# Substitutions in a nanobody against a Hymenobacter Lamin Tail Domain

The starting design was a 119-residue nanobody that set all three CDRs against a Lamin Tail Domain from Hymenobacter.

Target: MGIKIKHELGLSITSVENEKDNEEKVEKIFVKASRNVNLGDYLIYDATFDDDEGLSNRGRHVYRFPKCELAEGQRAVLRIEEGVRSPIPVTFGGKPGFRFYWGRKGPVINNGGDKLTLVEIKGSSVHTA

Starting nanobody: QVQLVESGGGLVQAGGSLRLSCGASGTTGRIPIMGWYRQASGKQRELVASILISGATDYADSVKGRFTISRDNAKNTVYLQMNSLKPEDTAVYYCKAWVVEGYDVLAYWGQGTQVTVSS

This is the structural model for those sequences.
């Protein structure tokens, strides 16, 4: 296993939008694959700044994508709203991609303050308490 | 277990036509996207065409206007009508399906069917 912390991830956040959708304001996070990836290897969490330490290491909200293959150049959108848990196929400029619902009411992304961190998961373990 | 079975490949002269079919079995879930890929000897597998369950299509530039992808959602079957075939279309053609399983979307591949276009 090589060191990947110096390399670009296979997925990136390309934009974050708060546009109207049927007269409702919906926060959206757009991602794009720069190589073939499985979205299940990625999570997004929000953090904010601590006044005396910069970016907080205490996560507030976390979304982990389900397994979903994206080919190089494919896109997806994560909508911060209630919705179905299964990914929905959509198009981005005529190209196939997927829409996901975070499954929570917004807002998660505060105006002007929060940072979104995209994490590639190399491994995980589960402990039942 | 989801299985994809391609059919319709074969040998054809340049300018001819073939119709590929791929049936998906072993799932009760929806199949949001199906597609055809091809791999010529010594090359990487490339997208030929894809189609969403809604009917929206996408084509590689090299086949646009000559190939038509379609699907029968009731049969979980995708088709590729290949017209005006060229020797450069010679490849193994693979069916791919993205299948919803629980909260995941998992990709499955067929075994491939050979298409050979003679000059």
């Amino acid at each position: 296993m090589g060191i990947k912390i110096k390399h670009e991830l296979g997925l990136s956040i390309t934009s974050v939008e708060n546009e109207k959708d049927n007269e409702e304001k919906v926060e959206k996070i757009f991602v794009k694959a720069s190589r073939n990836v499985n979205l299940g290897d990625y999570l997004i969490y929000d953090a904010t700044f601590d006044d005396d330490e910069g970016l907080s290491n205490r996560g507030r909200h976390v979304y982990r994508f389900p397994k979903c293959e994206l080919a190089e150049g494919q896109r997806a959108v994560l909508r911060i709203e209630e919705g179905v848990r299964s990914p929905i196929p959509v198009t981005f400029g005529g190209k196939p991609g997927f829409r996901f619902y975070w499954g929570r009411k917004g807002p998660v992304i505060n105006n002007g303050g929060d940072k979104l961190t995209l994490v590639e998961i190399k491994g995980s373990s589960v402990h039942t308490a | 277990q989801v299985q994809l079975v391609e059919s319709g490949g074969g040998l054809v002269q340049a300018g001819g036509s073939l119709r590929l079919s791929c049936g998906a079995s072993g799932t009760t879930g929806r199949i949001p996207i199906m597609g055809w890929y091809r791999q010529a000897s010594g090359k990487q597998r490339e997208l030929v065409a894809s189609i969403l369950i809604s009917g929206a299509t996408d084509y590689a530039d090299s086949v646009k206007g000559r190939f038509t992808i379609s699907r029968d959602n009731a049969k979980n079957t995708v088709y590729l009508q290949m017209n005006s075939l060229k020797p450069e279309d010679t490849a193994v053609y693979y069916c791919k399906a993205w299948v919803v399983e629980g909260y995941d979307v998992l990709a499955y591949w067929g075994q491939g069917t050979q298409v050979t276009v003679s000059s």

Numbering runs sequentially along each chain, without an antibody scheme. Every structure and binding outcome here was computed, and none was measured.

CDR1 and CDR2 lay on a nonpolar patch formed by the target's Pro89, Pro96 and Phe98. CDR3 ran along the target's Lys67 to Glu69, anchored by a main-chain hydrogen bond from Val105. Two salt bridges joined binder Asp58 to target Lys95 and binder Lys96 to target Glu69.

Each mutant was compared with the parent sequence, meaning the best design up to that point.

## I33L/G102N

After I33L/G102N, predicted affinity was higher. In CDR1, residue 33 shifted from target Phe98 to Pro96, while binder Leu52 lost target Pro89. CDR3 residue 102 still only grazed target Ser86. Leucine's different branching may have suited the patch, though neither substitution was tested alone. Both were carried forward.

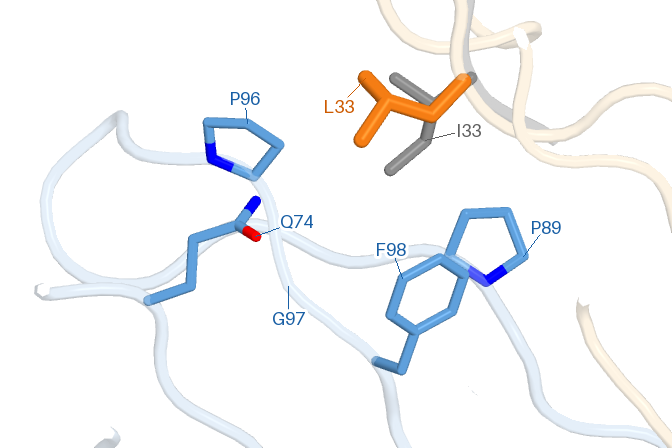
I33L near target Pro89, Pro96 and Phe98, with the old side chain gray, the new one orange and target residues blue. Only one of the repeated predictions is pictured each time, with dashes for its possible hydrogen bonds; the text follows the consensus of the predictions, so the two can differ.

## S50F/Y103D

Modeling suggested that S50F/Y103D cost much of the affinity, and no reliable pose emerged. Binder Ser50 had just reached target Pro96, and Tyr103 had rested on target Arg85. Aspartate complements arginine's charge but cannot provide a ring's broad surface. The parent sequence stayed.

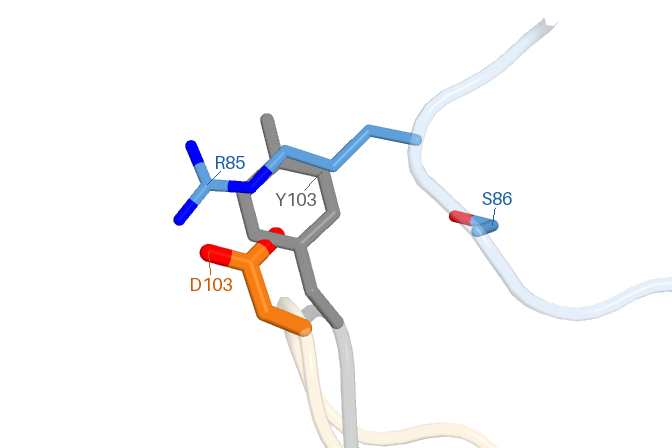
Y103D laid onto the earlier pose, beside target Arg85 and Ser86.

## P32N/L33M

P32N/L33M brought a steep predicted decline, with no dependable placement, and was dropped. Binder Pro32 had covered target Pro89 and Phe98, with Leu33 on Pro96. A polar amide may have been a poor cover for those rings.

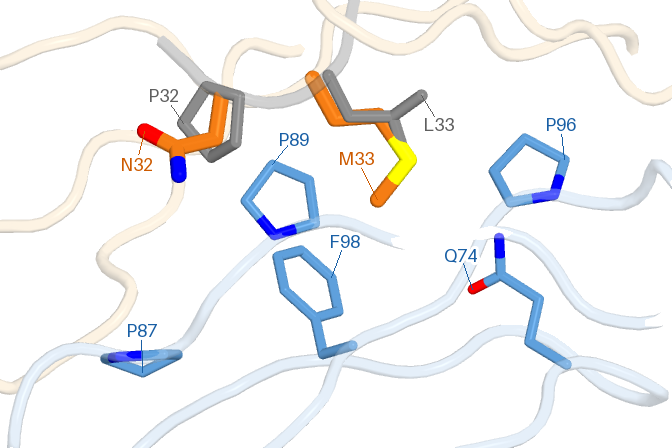
P32N and L33M near target Pro89, Pro96 and Phe98.

## S50A/Y103K

The prediction for S50A/Y103K was sharply reduced binding, with the pose uncertain. Alanine removed only a hydroxyl near target Pro96, but lysine put a positive charge where the binder's tyrosine had met target Arg85, possibly causing repulsion. Neither was kept.

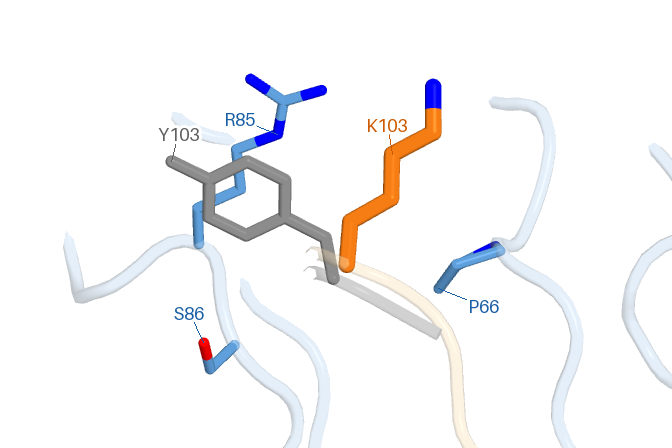
Y103K laid onto the earlier pose, near target Pro66, Arg85 and Ser86.

## D58N/A107Q

D58N/A107Q was expected to make the binder far less potent and gave no trustworthy complex. Asparagine removed the charge that paired with target Lys95, while glutamine added bulk where binder Ala107 met target Glu69. Either could have hurt, and both were discarded.

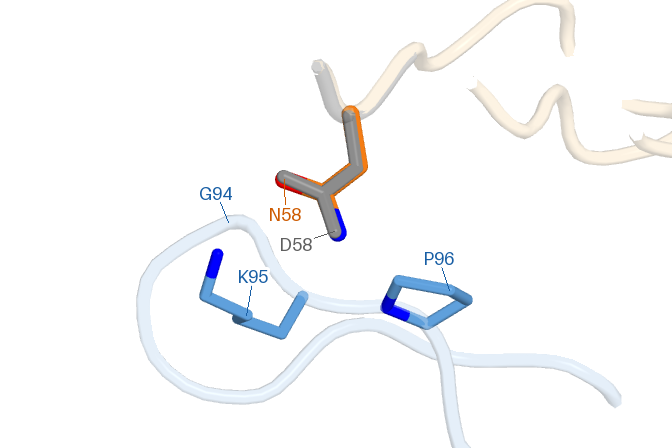
D58N laid onto the earlier pose, beside target Gly94, Lys95 and Pro96.

## P32S/V105L

P32S/V105L was a much worse predicted binder than the parent sequence, which was retained. With the pose unresolved, I can only suggest that serine offered target Pro89 and Phe98 too little surface, or that leucine misfitted Val105's niche among target Cys68, Pro87 and Phe98.

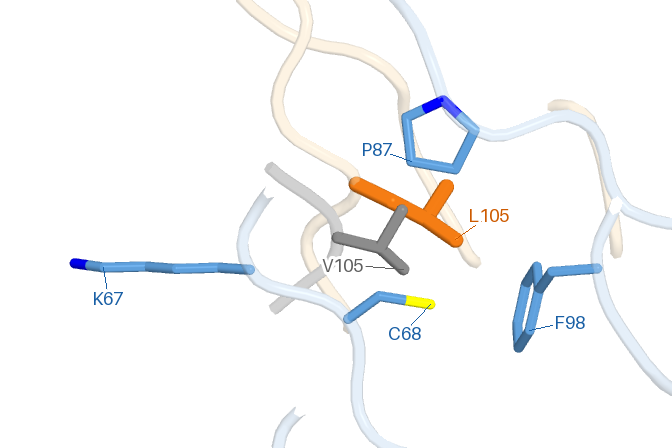
V105L among target Lys67, Cys68, Pro87 and Phe98.

## S50G/L52I

After S50G/L52I, computed affinity was far lower, and no convincing pose remained. Both CDR2 residues had faced target Pro96, Ser50 only marginally. Glycine may have loosened the strand, or isoleucine's branching disturbed the fit. The mutant was set aside.

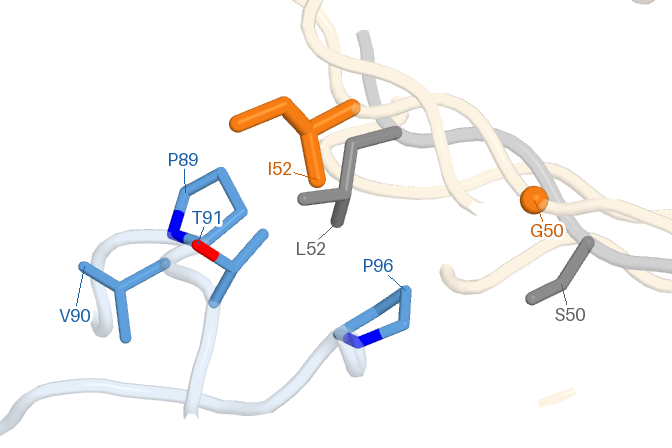
S50G and L52I near target Pro89, Val90 and Pro96.

## L33I/Y103W

Modeling suggested that L33I/Y103W lost affinity, so it was dropped. Binder residue 33 moved from target Pro96 to Pro89 and Phe98, Leu52 regained target Pro89, and tryptophan lay on target Arg85 as tyrosine had. These contacts do not readily explain the loss.

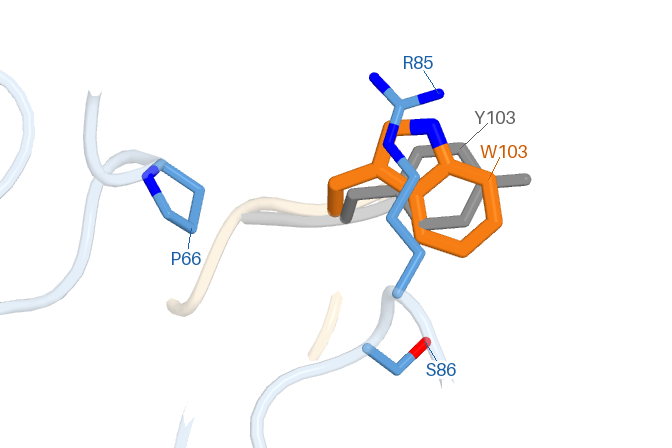
Y103W near target Pro66, Arg85 and Ser86.

## L106V/A107H

L106V/A107H showed a large predicted decline and could not be placed reliably. Binder Leu106 had lain against target Lys67, and Ala107 against Glu69. Shortening one and enlarging the other may have unseated this end of CDR3. The parent sequence stood.

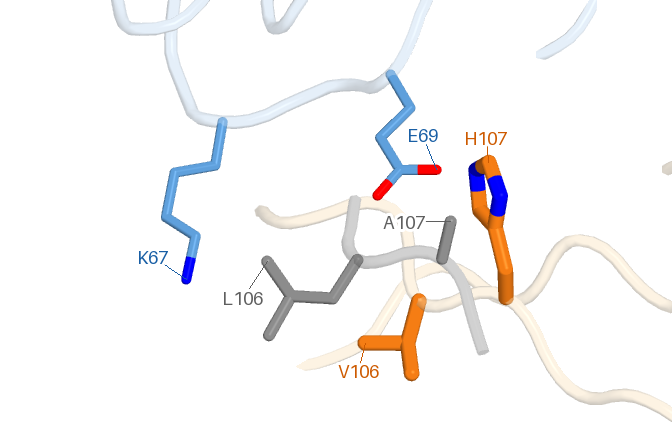
L106V and A107H beside target Lys67 and Glu69.

## L33V/Y103F/D104N

The call on L33V/Y103F/D104N was greatly reduced predicted binding, without a credible pose. The binder lost reach toward target Pro96, a hydroxyl near Arg85, and a negative charge beside Lys67, whose backbone Asp104 had hydrogen-bonded. These conservative changes were rejected together.

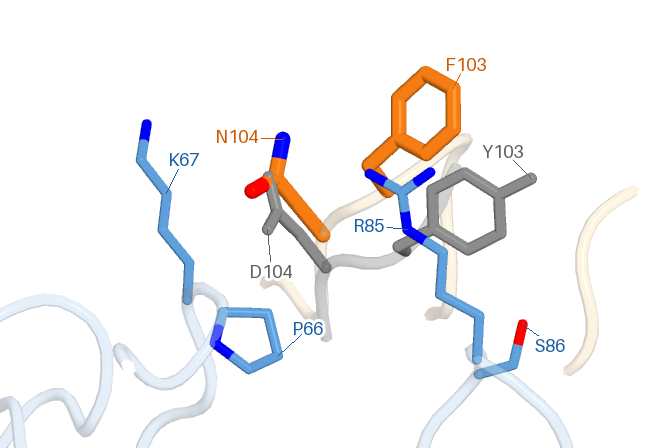
Y103F and D104N laid onto the earlier pose, near target Lys67 and Arg85.

## P32T/N102T

P32T/N102T was expected to make the binder far more potent. Thr32 kept target Pro89 but released Phe98, which binder Leu33 picked up. Residue 102 now hydrogen-bonded through its backbone to target Ser86. In the framework, Arg45 gained a backbone hydrogen bond to target Asn36 and Leu47 reached target Ala71, although binder Asp58 left target Pro96.

The spread of these changes suggests that the nanobody settled into a broader fit. The pair entered the parent sequence.

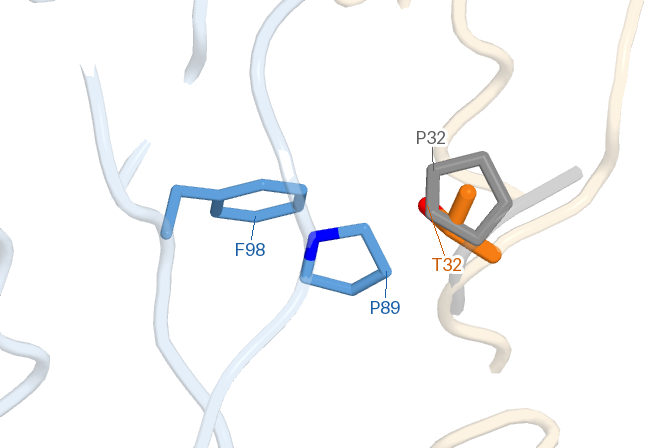
P32T beside target Pro89 and Phe98.

## L52M/V100G/L106F

L52M/V100G/L106F was a far worse predicted binder and adopted a different pose. Binder residue 52 moved from target Pro96 to Ile88, residue 100 lost its light contact with Ser86 and Pro87, and residue 106 left Lys67 to skim Asn22. The original side chains may have held the register, and they were retained.

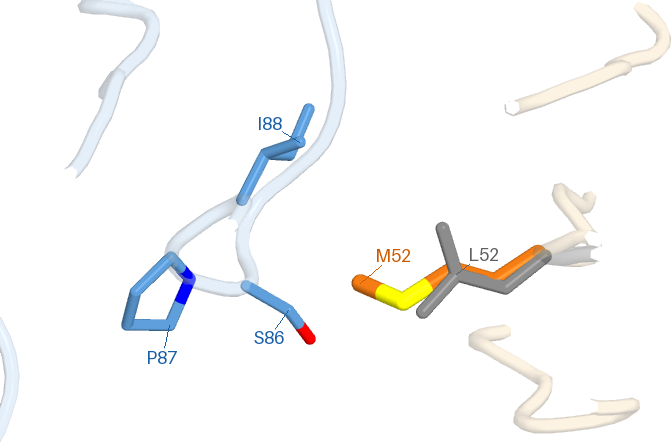
L52M with the old binder laid onto the new pose, near target Ser86, Pro87 and Ile88.

## T102Q/L106W

After T102Q/L106W, predicted affinity was much lower and the placement doubtful. Binder residue 102 had bonded to target Ser86 through its backbone, which glutamine also has, so I would sooner suspect tryptophan's bulk beside target Lys67. Neither was kept.

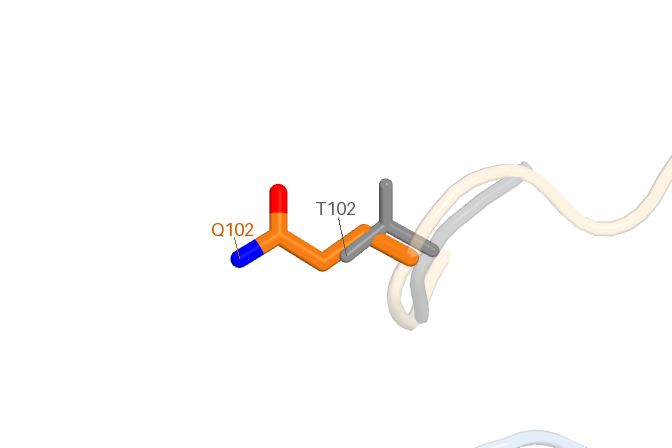
T102Q, with no target residue close enough to be drawn.

## V100Y/Y103E/D104N

Modeling suggested a heavy affinity loss for V100Y/Y103E/D104N, with no settled pose. Tyrosine added bulk near target Ser86 and Pro87, glutamate replaced the ring on Arg85, and asparagine removed the charge beside Lys67. Again, an acid offered to Arg85 did not rescue the mutant, which was discarded.

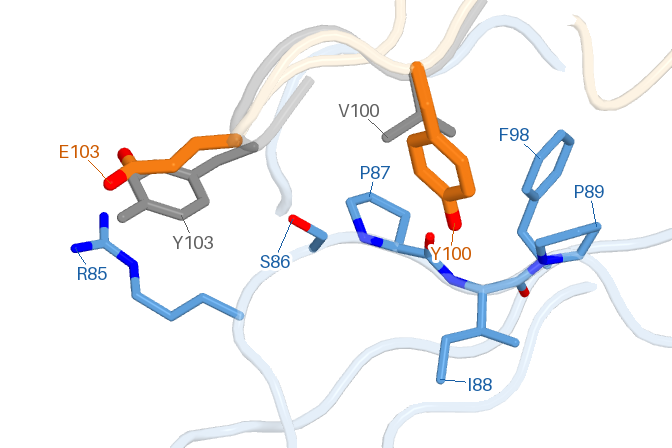
V100Y and Y103E laid onto the earlier pose, near target Arg85, Ser86 and Pro87.

## T57H/D58G/V105T

T57H/D58G/V105T fell far below the parent sequence in predicted affinity and was dropped. Its pose was unreliable. Binder residue 57 had only brushed target Gly94 to Pro96, but glycine removed the salt bridge to target Lys95, and threonine brought a hydroxyl into Val105's largely nonpolar niche.

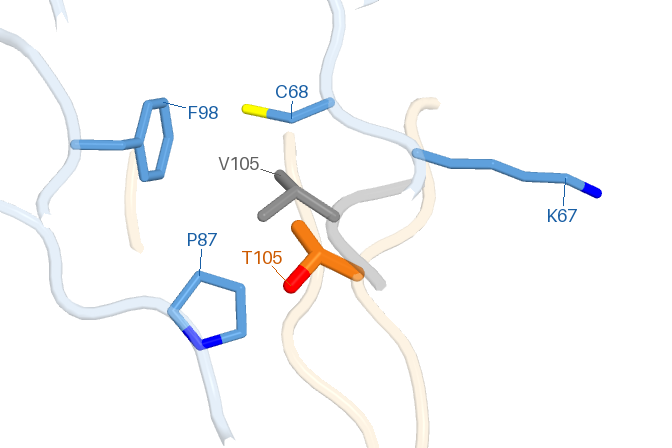
V105T laid onto the earlier pose, among target Cys68, Pro87 and Phe98.

## L33M/T57D/T102G

L33M/T57D/T102G was predicted to enhance binding, and all three were carried forward. Met33 kept target Pro96 and Phe98, Asp57 remained marginal near target Lys95, and Gly102 preserved the backbone bond to target Ser86. Binder Asp58 still touched target Lys95, though without its salt bridge.

The contacts leave the gain unexplained, but methionine's flexibility or the added negative charge might have helped. Methionine's acceptance here cast suspicion on Asn32 in P32N/L33M.

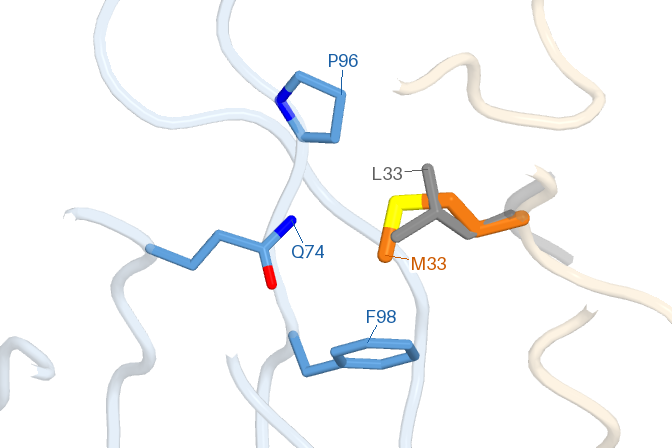
L33M near target Gln74, Pro96 and Phe98.

## Y103I/D104Y

Y103I/D104Y was expected to make the binder less potent. Both new residues reached target Pro66 and kept their respective partners, Arg85 and Lys67, but residue 104 lost its hydrogen bond to the Lys67 backbone. Extra packing apparently could not compensate, and the parent sequence stayed.

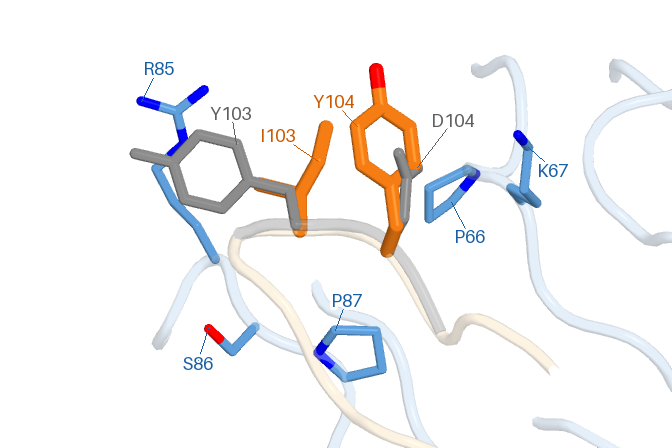
Y103I and D104Y near target Pro66, Lys67 and Arg85.

## D58Y/D104N/V105A

D58Y/D104N/V105A was a much worse predicted binder and was not kept. Tyr58 touched target Gly94 as well as Lys95, Asn104 preserved the bond to target Lys67, and Ala105 kept its neighbors while adding a main-chain bond to target Glu69.

Binder Met33 and Leu47 gained target Pro89 and Pro96, respectively, but the framework lost target Asn36 and Ala71. That loss, or the removal of two acids near target lysines, may have outweighed the additions.

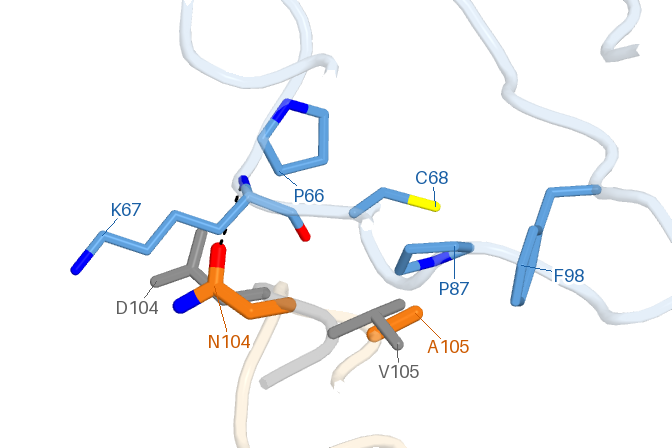
D104N and V105A near target Lys67, Cys68, Pro87 and Phe98.

## The final design and what the target favors

The best design came from L33M/T57D/T102G and differed from the start by P32T/I33M/T57D. Its predicted binding was far better than the start's, with a confidently modeled interface.

Final nanobody: QVQLVESGGGLVQAGGSLRLSCGASGTTGRITMMGWYRQASGKQRELVASILISGADDYADSVKGRFTISRDNAKNTVYLQMNSLKPEDTAVYYCKAWVVEGYDVLAYWGQGTQVTVSS

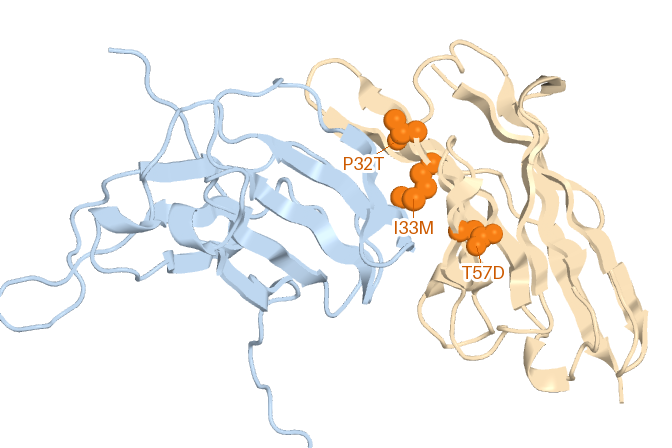
The final complex, with the target pale blue, the binder pale orange and side chains differing from the start as orange spheres.

Because substitutions always came in groups, preferences at single positions remain inferences. The predictions favored covering the target's Pro89, Pro96 and Phe98 with binder Thr32, a flexible nonpolar residue such as Met33, Leu52 and Trp98. Framework Tyr37, Arg45 and Leu47 extended the footprint to target Asn36, Ala71 and Gln74.

In CDR3, they favored tyrosine at 103 against target Arg85, aspartate at 104 and leucine at 106 against Lys67, valine at 105 in the nonpolar niche, and a small Ala107 beside Glu69. Binder Lys96 supplied the salt bridge to target Glu69. Position 102 bonded through its backbone and accepted threonine or glycine.

The modeled results argued against charge at 103, extra bulk at 106 or 107, and removing the acids at 58 and 104 that faced the target's lysines.